# Side-chain recognition between a nanobody and a HIT domain protein

The target was a HIT (histidine triad) domain-containing protein from Actinomycetota, and the sequence used may be a single domain of it.

Target sequence: MDEHWRVAHAFGTALPGWLVLLPRRHVTAIADLTDAEAVGLGVWQVRLSRALHRVTGCAKTYVAQFAEAPGFGHVHFHVIPRAVDLAAESRGPSIFGLLDAAHEVPVAERDALAGRLAAYLAE

The binder was a nanobody (VHH) of 121 residues.

Starting sequence: QVQLVESGGGVVQPGRSLRLSCAASGFTFSTNNIGWYRQAPGKQRELVARIIGFFDITNYADSVKGRFTISRDNSKNTMYLQMNSLKPEDTAVYYCAAAVQVSSVSFEGHWGQGTQVTVSS

Predicted starting complex, target first:
Amino acid sequence: MDEHWRVAHAFGTALPGWLVLLPRRHVTAIADLTDAEAVGLGVWQVRLSRALHRVTGCAKTYVAQFAEAPGFGHVHFHVIPRAVDLAAESRGPSIFGLLDAAHEVPVAERDALAGRLAAYLAE
Amino acid sequence: QVQLVESGGGVVQPGRSLRLSCAASGFTFSTNNIGWYRQAPGKQRELVARIIGFFDITNYADSVKGRFTISRDNSKNTMYLQMNSLKPEDTAVYYCAAAVQVSSVSFEGHWGQGTQVTVSS
């Protein structure tokens, strides 16, 4: 993406377009981001949200950072497309239930979506 | 290294109760999505109940709301399904499942071997 940030599609999710935005530098707290990184964080959240809206037709995006799982404490931001018709019980924090063992997005579909997002962002 | 082992299945009469257990190793329940799925003969596997990891939010299938309760004991790394007012329609193999984080961007699905629940008069 740029010198400070990279983005990847999450693996093992049932939700196409679930993105993870990561600093290239290994940091474990948002407070440890540099000002240059913070500017990029703001810009990328908006740019990814616009791309997700265009490519997936989502109603809005959720942006969340916790990084509390043991062994995965490095800063990473979820940028999650909330579909227009997402069931009410899956909205808000419940959207994390779509990290689901039964229904993951196929690799080919994920890669095709990533390609469309990259094309949009290059415009 | 990730293992999920179900127990507590059996044959019971309608209206009775059972409690299923799922013991986990190789990961922690407290920060991962965990749940119970079931598969009846000739049907697709369906979600019964789940706990959304870090948020401790529960979801239930409509067919079991008010009768089944999912819970966990993080100190024992064990998940439970209390099944009350059992009906013949609840007859299925019940599976413990988890979506286990393996990187900042990746989760892997893991399943237990299943435990049979049979509700018959």
């Amino acid at each position: 993406m740029d010198e400070h940030w990279r983005v990847a599609h999450a693996f093992g999710t049932a939700l196409p377009g679930w993105l993870v935005l990561l600093p290239r530098r290994h940091v474990t707290a948002i407070a440890d981001l540099t000002d240059a990184e913070a500017v990029g964080l703001g810009v990328w959240q908006v740019r990814l949200s616009r791309a997700l809206h265009r490519v997936t037709g989502c109603a809005k995006t959720y942006v969340a950072q916790f990084a509390e799982a043991p062994g995965f404490g490095h800063v990473h931001f979820h940028v999650i497309p909330r579909a227009v018709d997402l069931a009410a019980e899956s909205r808000g924090p419940s959207i994390f239930g779509l990290l689901d063992a039964a229904h993951e997005v196929p690799v080919a579909e994920r890669d095709a979506l990533a390609g469309r997002l990259a094309a949009y962002l290059a415009e | 290294q990730v293992q999920l082992v179900e127990s507590g299945g059996g044959v019971v009469q309608p209206g009775r109760s059972l409690r299923l257990s799922c013991a986990a190793s190789g990961f922690t329940f407290s920060t991962n999505n965990i749940g119970w799925y079931r598969q009846a003969p000739g049907k697709q596997r369906e979600l019964v109940a789940r706990i959304i990891g870090f948020f401790d939010i529960t979801n239930y299938a409509d067919s079991v709301k008010g009768r089944f309760t999912i819970s966990r004991d993080n100190s024992k790394n064990t998940m439970y399904l209390q099944m009350n007012s059992l009906k013949p329609e609840d007859t299925a193999v019940y599976y413990c499942a988890a979506a286990v984080q393996v990187s900042s961007v990746s989760f892997e699905g893991h399943w237990g071997q299943g435990t049979q629940v049979t509700v018959s008069s």

The site on the target comprised a strand and its adjoining loop around Phe11, a helical stretch from Pro93 to Gly97, the following loop bearing Asp100, and loop residues between Phe66 and His76. Numbering is sequential along each chain and follows no antibody scheme.

All structures and effects described here were predicted by a model, not measured, and real binding may differ. Each step made one substitution in the best design so far, which was initially the starting sequence.

## 1. Ile52Leu

Ile52, in the binder's CDR2, lay against Ser94, Phe96 and Gly97 of the target helix. With leucine in its place, predicted affinity was far lower, and the binder could not be placed reliably on the target. The two residues are equal in size and similarly nonpolar, which suggested that the position of the branch mattered.

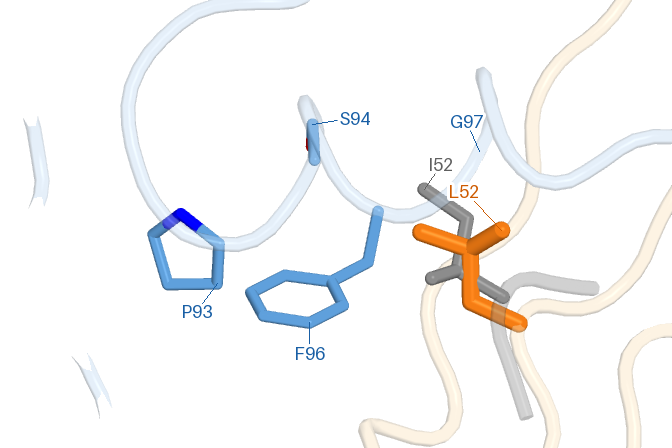
Ile52Leu beside target Pro93, Ser94, Phe96 and Gly97, with the old side chain gray, the new one orange and target residues blue. These views use one predicted model apiece and draw its polar contacts as dashes; the description keeps to bonds found in a majority of the models.

## 2. Ser104Pro

Proline replaced CDR3 Ser104, which touched target His76. The modelled interaction was about as strong as before, and serine stayed. Proline met target Leu22, Phe72 and His74 instead, apparently trading one contact patch for another of similar worth.

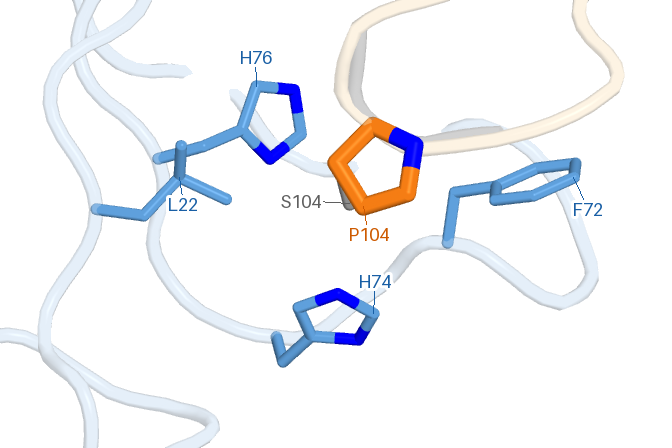
Ser104Pro with target Leu22, Phe72, His74 and His76.

## 3. Asn33Glu

Asn33 of CDR1 hydrogen-bonded to the target backbone at Phe96 and Leu99. Changing it to glutamate brought a large predicted loss and left no dependable model of the complex. An amide can donate hydrogen bonds to backbone carbonyls, whereas a carboxylate cannot and is costly to bury, which probably accounted for the result.

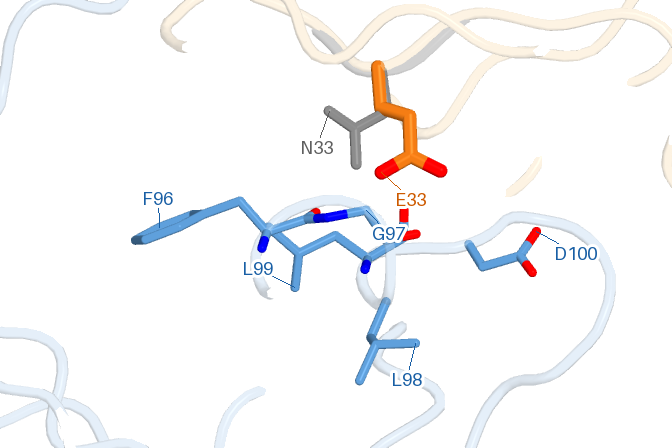
Asn33Glu, laid onto the earlier design's pose, with target residues Phe96 to Asp100.

## 4. Ser106Met

CDR3 Ser106, which rested against target Phe11, became methionine. Predicted affinity hardly moved, and the substitution was not kept. Methionine touched the same residue and found no other partner, so its extra nonpolar length seemed to offer nothing over serine.

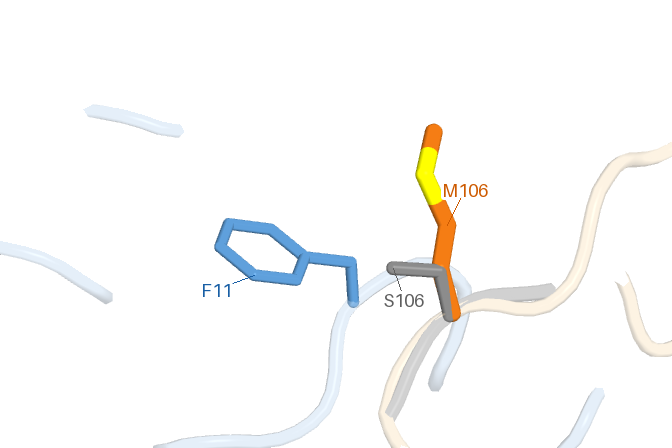
Ser106Met next to target Phe11.

## 5. Ile52Pro

This step put proline in place of binder Ile52, the neighbour of target Ser94, Phe96 and Gly97. The modelled interaction became much weaker, and the binding arrangement was uncertain. Proline restricts the backbone and has little reach, so it may have distorted CDR2 as well as leaving the helix uncovered.

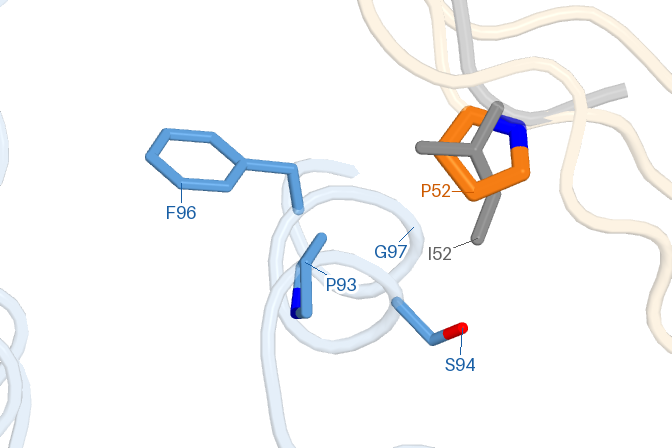
Ile52Pro with target Pro93, Ser94, Phe96 and Gly97.

## 6. Ser106Gly

Glycine removed the side chain with which binder Ser106 touched target Phe11. The result was a predicted gain, and this variant became the best design so far. Gly106 only grazed Phe11, but binder Val102 now reached that residue. Since serine and methionine had performed alike, the benefit probably came from the room or backbone freedom peculiar to glycine, which could let CDR3 settle around the ring.

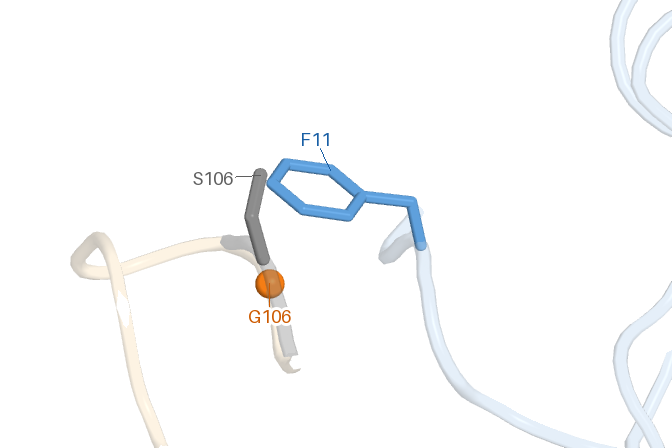
Ser106Gly next to target Phe11.

## 7. Val105Tyr

CDR3 Val105 contacted target Ala8, Phe11, Val20 and Leu22, and its backbone hydrogen-bonded to that of Phe11. Tyrosine left predicted affinity essentially unchanged and was not adopted. It lost touch with Leu22 but kept the other contacts and the hydrogen bond. A bond between main chains depends little on the side chain, which may explain the tolerance.

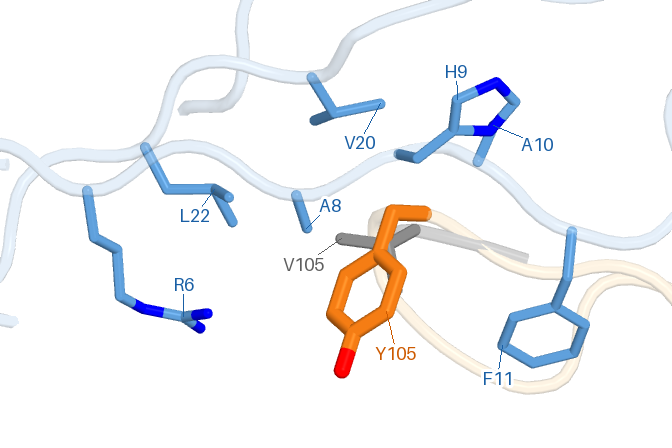
Val105Tyr among target residues including Ala8, Phe11, Val20 and Leu22.

## 8. Arg50Tyr

Tyrosine replaced CDR2 Arg50, which formed a salt bridge with target Asp100 and lay against target Gly97, hydrogen-bonding to its backbone. Predicted affinity was lower. Tyrosine still touched Gly97 but made neither polar interaction, and binder Ala99 also parted from Asp100. A neutral ring was apparently a poor substitute for a positive hydrogen-bond donor beside this carboxylate.

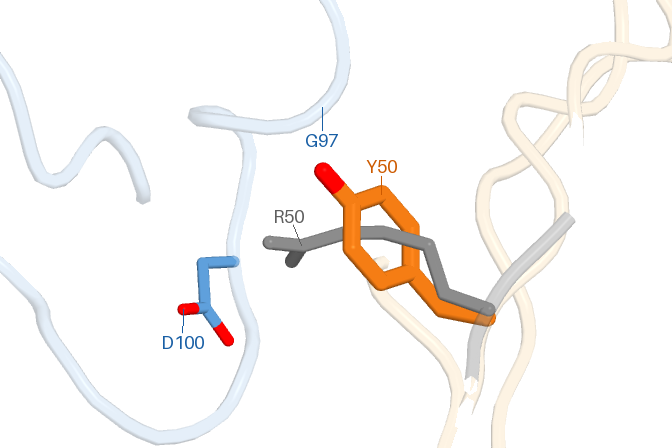
Arg50Tyr with target Gly97 and Asp100.

## 9. Ile52Ser

Binder Ile52, covering target Ser94, Phe96 and Gly97, was changed to serine. A large predicted loss followed, with no trustworthy placement of the binder. A small hydroxyl-bearing side chain presumably could not supply the nonpolar surface that isoleucine presented to the helix.

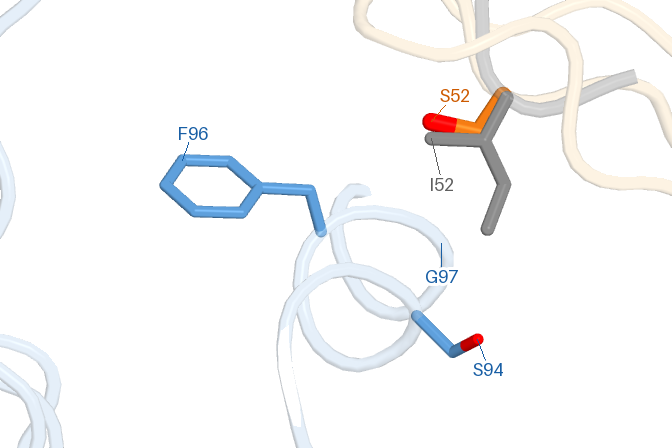
Ile52Ser with target Ser94, Phe96 and Gly97.

## 10. Ile52Asn

Asparagine was substituted for binder Ile52 opposite the same target residues, Ser94, Phe96 and Gly97. The modelled interaction was far weaker. Asn52 touched Phe96 and hydrogen-bonded to the backbone of target Pro93, but no longer met Ser94 or Gly97. Binder Ala99 and Trp111 also lost contact with target Asp100 and Ala101, respectively.

The new hydrogen bond evidently did not compensate. Taken with leucine, proline and serine, this pointed to a need for both the nonpolar character and the β-branched shape of isoleucine.

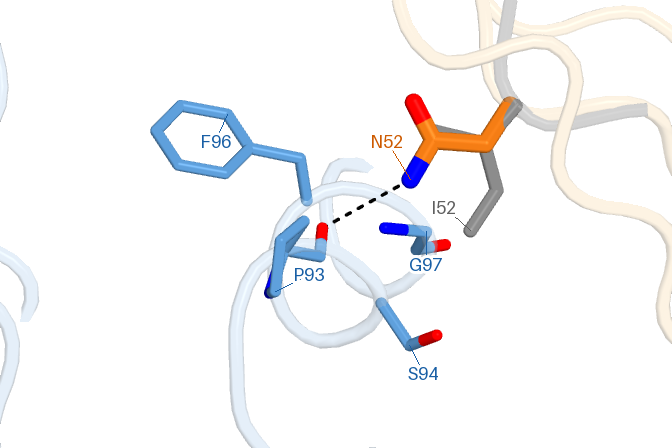
Ile52Asn with target Pro93, Ser94, Phe96 and Gly97.

## 11. Phe54Leu

CDR2 Phe54, which leaned on target Phe66 and Glu68, became leucine. Predicted affinity was higher, and Leu54 was carried forward with Gly106. Leucine had the same partners, so the contacts did not explain the gain. A smaller, more flexible nonpolar group may simply have fitted this loop more easily.

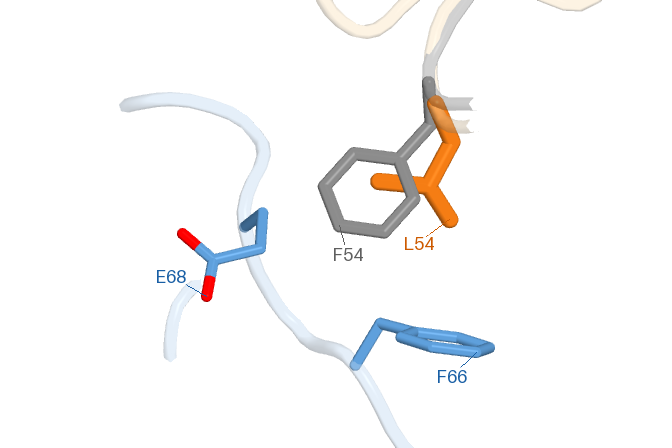
Phe54Leu with target Phe66 and Glu68.

## 12. Val105Met

Methionine replaced binder Val105, which at this stage touched target Ala8, Val20 and Leu22 and shared a backbone hydrogen bond with Phe11. There was no clear predicted gain or loss, so valine remained. Methionine kept the hydrogen bond and contacted Ala8, Phe11 and Leu22. As with tyrosine, the strand surface seemed to accept different largely nonpolar shapes while the main chains stayed paired.

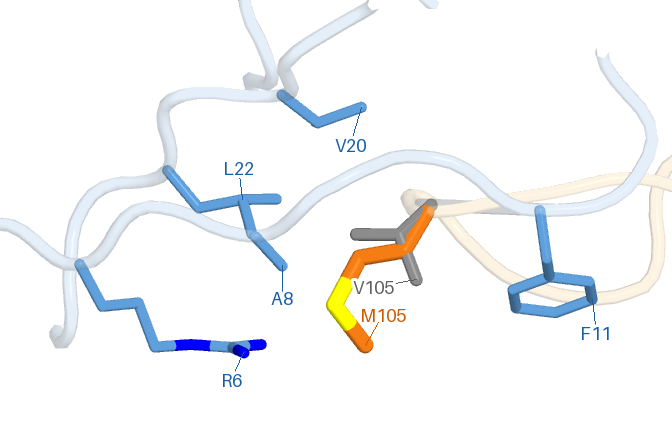
Val105Met with target Arg6, Ala8, Phe11, Val20 and Leu22.

## 13. Ala99Met

Binder Ala99, in CDR3, touched only target Asp100. On its replacement by methionine the modelled interaction grew stronger, and Met99 joined Leu54 and Gly106 in the best design so far. The longer side chain reached target Gly12, Leu99, Asp100 and Ala101, probably filling space that a methyl group had left open between the two target segments.

Other contacts shifted too. Binder Leu54 exchanged target Glu68 for Phe96, binder Thr31 left target Ala69, and binder Arg50 lost its hydrogen bond to target Gly97 while keeping its salt bridge.

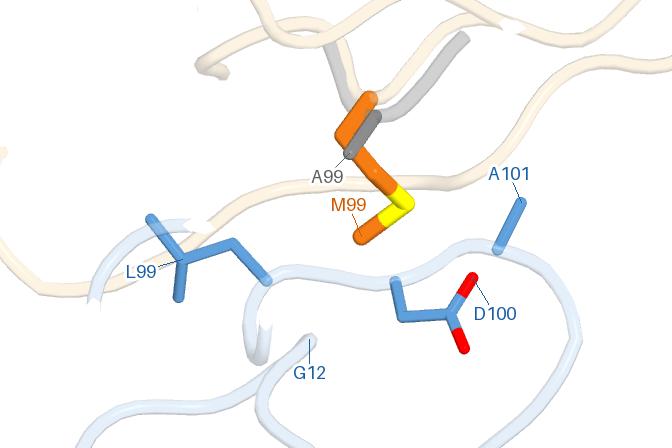
Ala99Met with target Gly12, Leu99, Asp100 and Ala101.

## 14. Gly106Met

Binder Gly106, in only marginal contact with target Phe11, was changed to methionine. This gave a predicted loss. Methionine lay against Phe11 and binder Thr31 picked up target Glu68, but binder Val102 lost Phe11 and binder Val105 lost target Leu22. A side chain here appeared to make its own contact at the expense of its CDR3 neighbours.

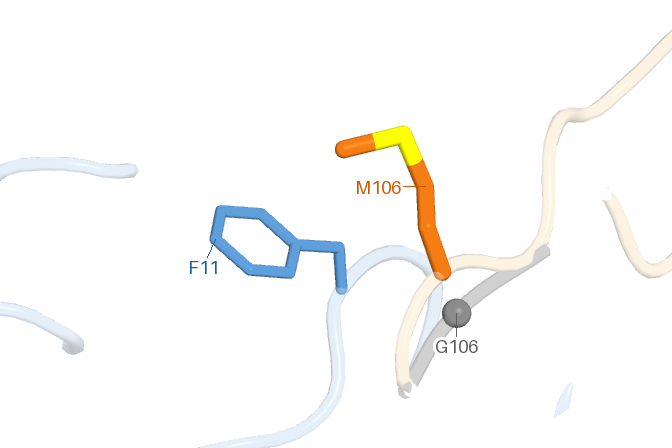
Gly106Met next to target Phe11.

## 15. Val102Ala

Alanine shortened binder Val102, which sat against target Phe11. Predicted affinity stayed about level, and valine was retained. Ala102 still touched Phe11, and binder Ser103 now did so too. The path of the loop around the ring may therefore have mattered more than bulk at this position.

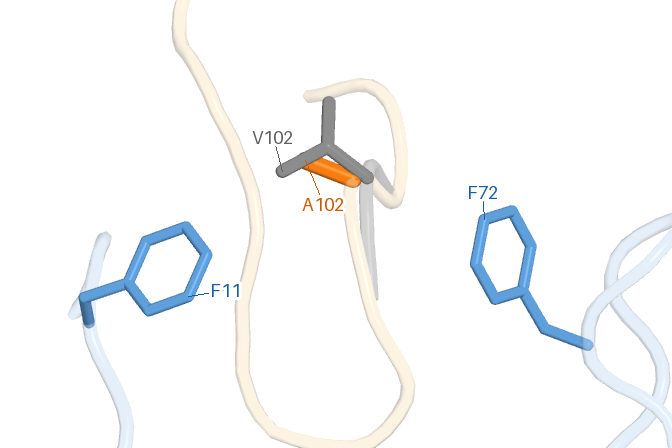
Val102Ala with target Phe11 and Phe72.

## 16. Gly106Ser

This step restored the original serine in place of binder Gly106, which scarcely met target Phe11. The modelled interaction weakened. Serine touched Phe11 and, as with methionine, binder Val102 lost that contact while binder Thr31 gained target Glu68. The similar behaviour of two such different side chains supported the inference that the loop fitted best with none here.

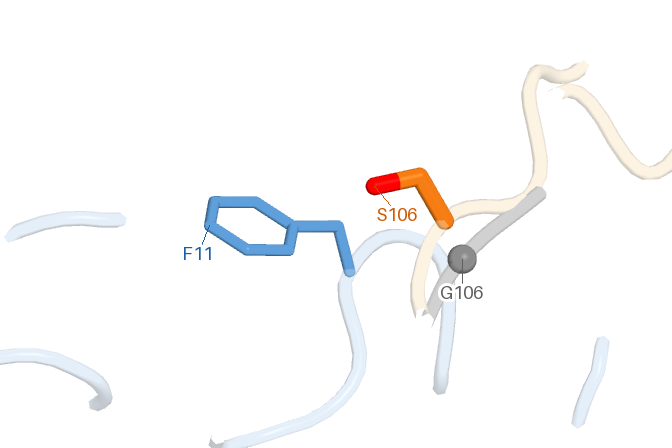
Gly106Ser next to target Phe11.

## 17. Ser104Pro

Binder Ser104, still beside target His76, was changed to proline, now in the presence of Leu54, Met99 and Gly106. Predicted affinity was much the same, and serine was kept. Proline again met target Leu22, Phe72 and His74, and binder Ser103 gained a contact with target Phe11. As in step 2, reaching more target residues did not by itself bring a predicted gain.

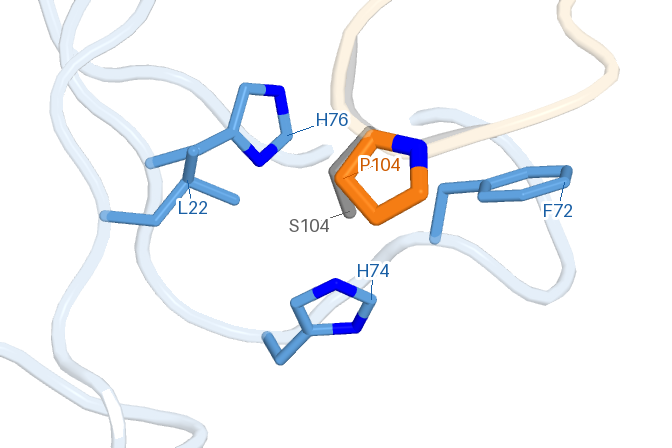
Ser104Pro with target Leu22, Phe72, His74 and His76.

## The resulting design and the target's preferences

The best design overall was that of step 13, Phe54Leu+Ala99Met+Ser106Gly. Its predicted affinity was far higher than that of the starting sequence, and its interface was modelled with confidence.

Final sequence: QVQLVESGGGVVQPGRSLRLSCAASGFTFSTNNIGWYRQAPGKQRELVARIIGLFDITNYADSVKGRFTISRDNSKNTMYLQMNSLKPEDTAVYYCAAMVQVSSVGFEGHWGQGTQVTVSS

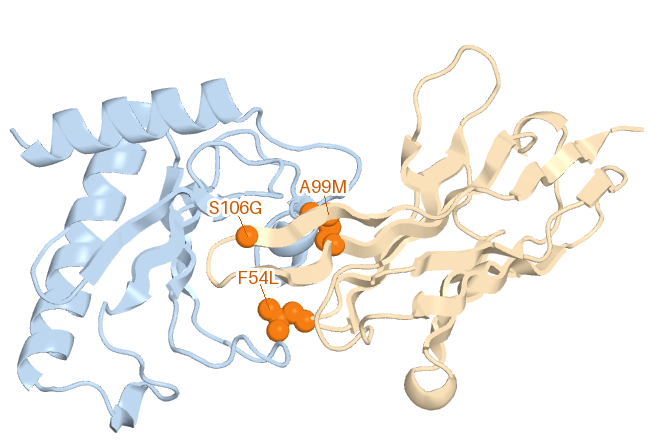
The whole final complex, with the target pale blue, the binder pale orange and the side chains that differ from the start as orange spheres.

At the target helix and the loop after it, the predictions favoured specific chemistry in the binder: Ile52 against Ser94, Phe96 and Gly97, the Asn33 amide for backbone hydrogen bonds, and the positive charge of Arg50 opposite Asp100. They also preferred the long, nonpolar methionine to alanine at binder position 99, and leucine to phenylalanine at position 54, beside target Phe66. Binder Tyr37, Phe55, Ile57 and Trp111 made further contacts in this region but were never varied.

At the target strand, the favoured CDR3 hydrogen-bonded to the Phe11 backbone through the main chain of Val105 and Phe107, with glycine between them. Side chains nearby were more forgiving, as alanine at binder position 102, proline at 104 and tyrosine or methionine at 105 made little predicted difference.

The predictions argued most strongly against reshaping binder Ile52 or making it polar, and against glutamate at position 33. They also disfavoured giving up the Arg50 salt bridge or placing a side chain at position 106.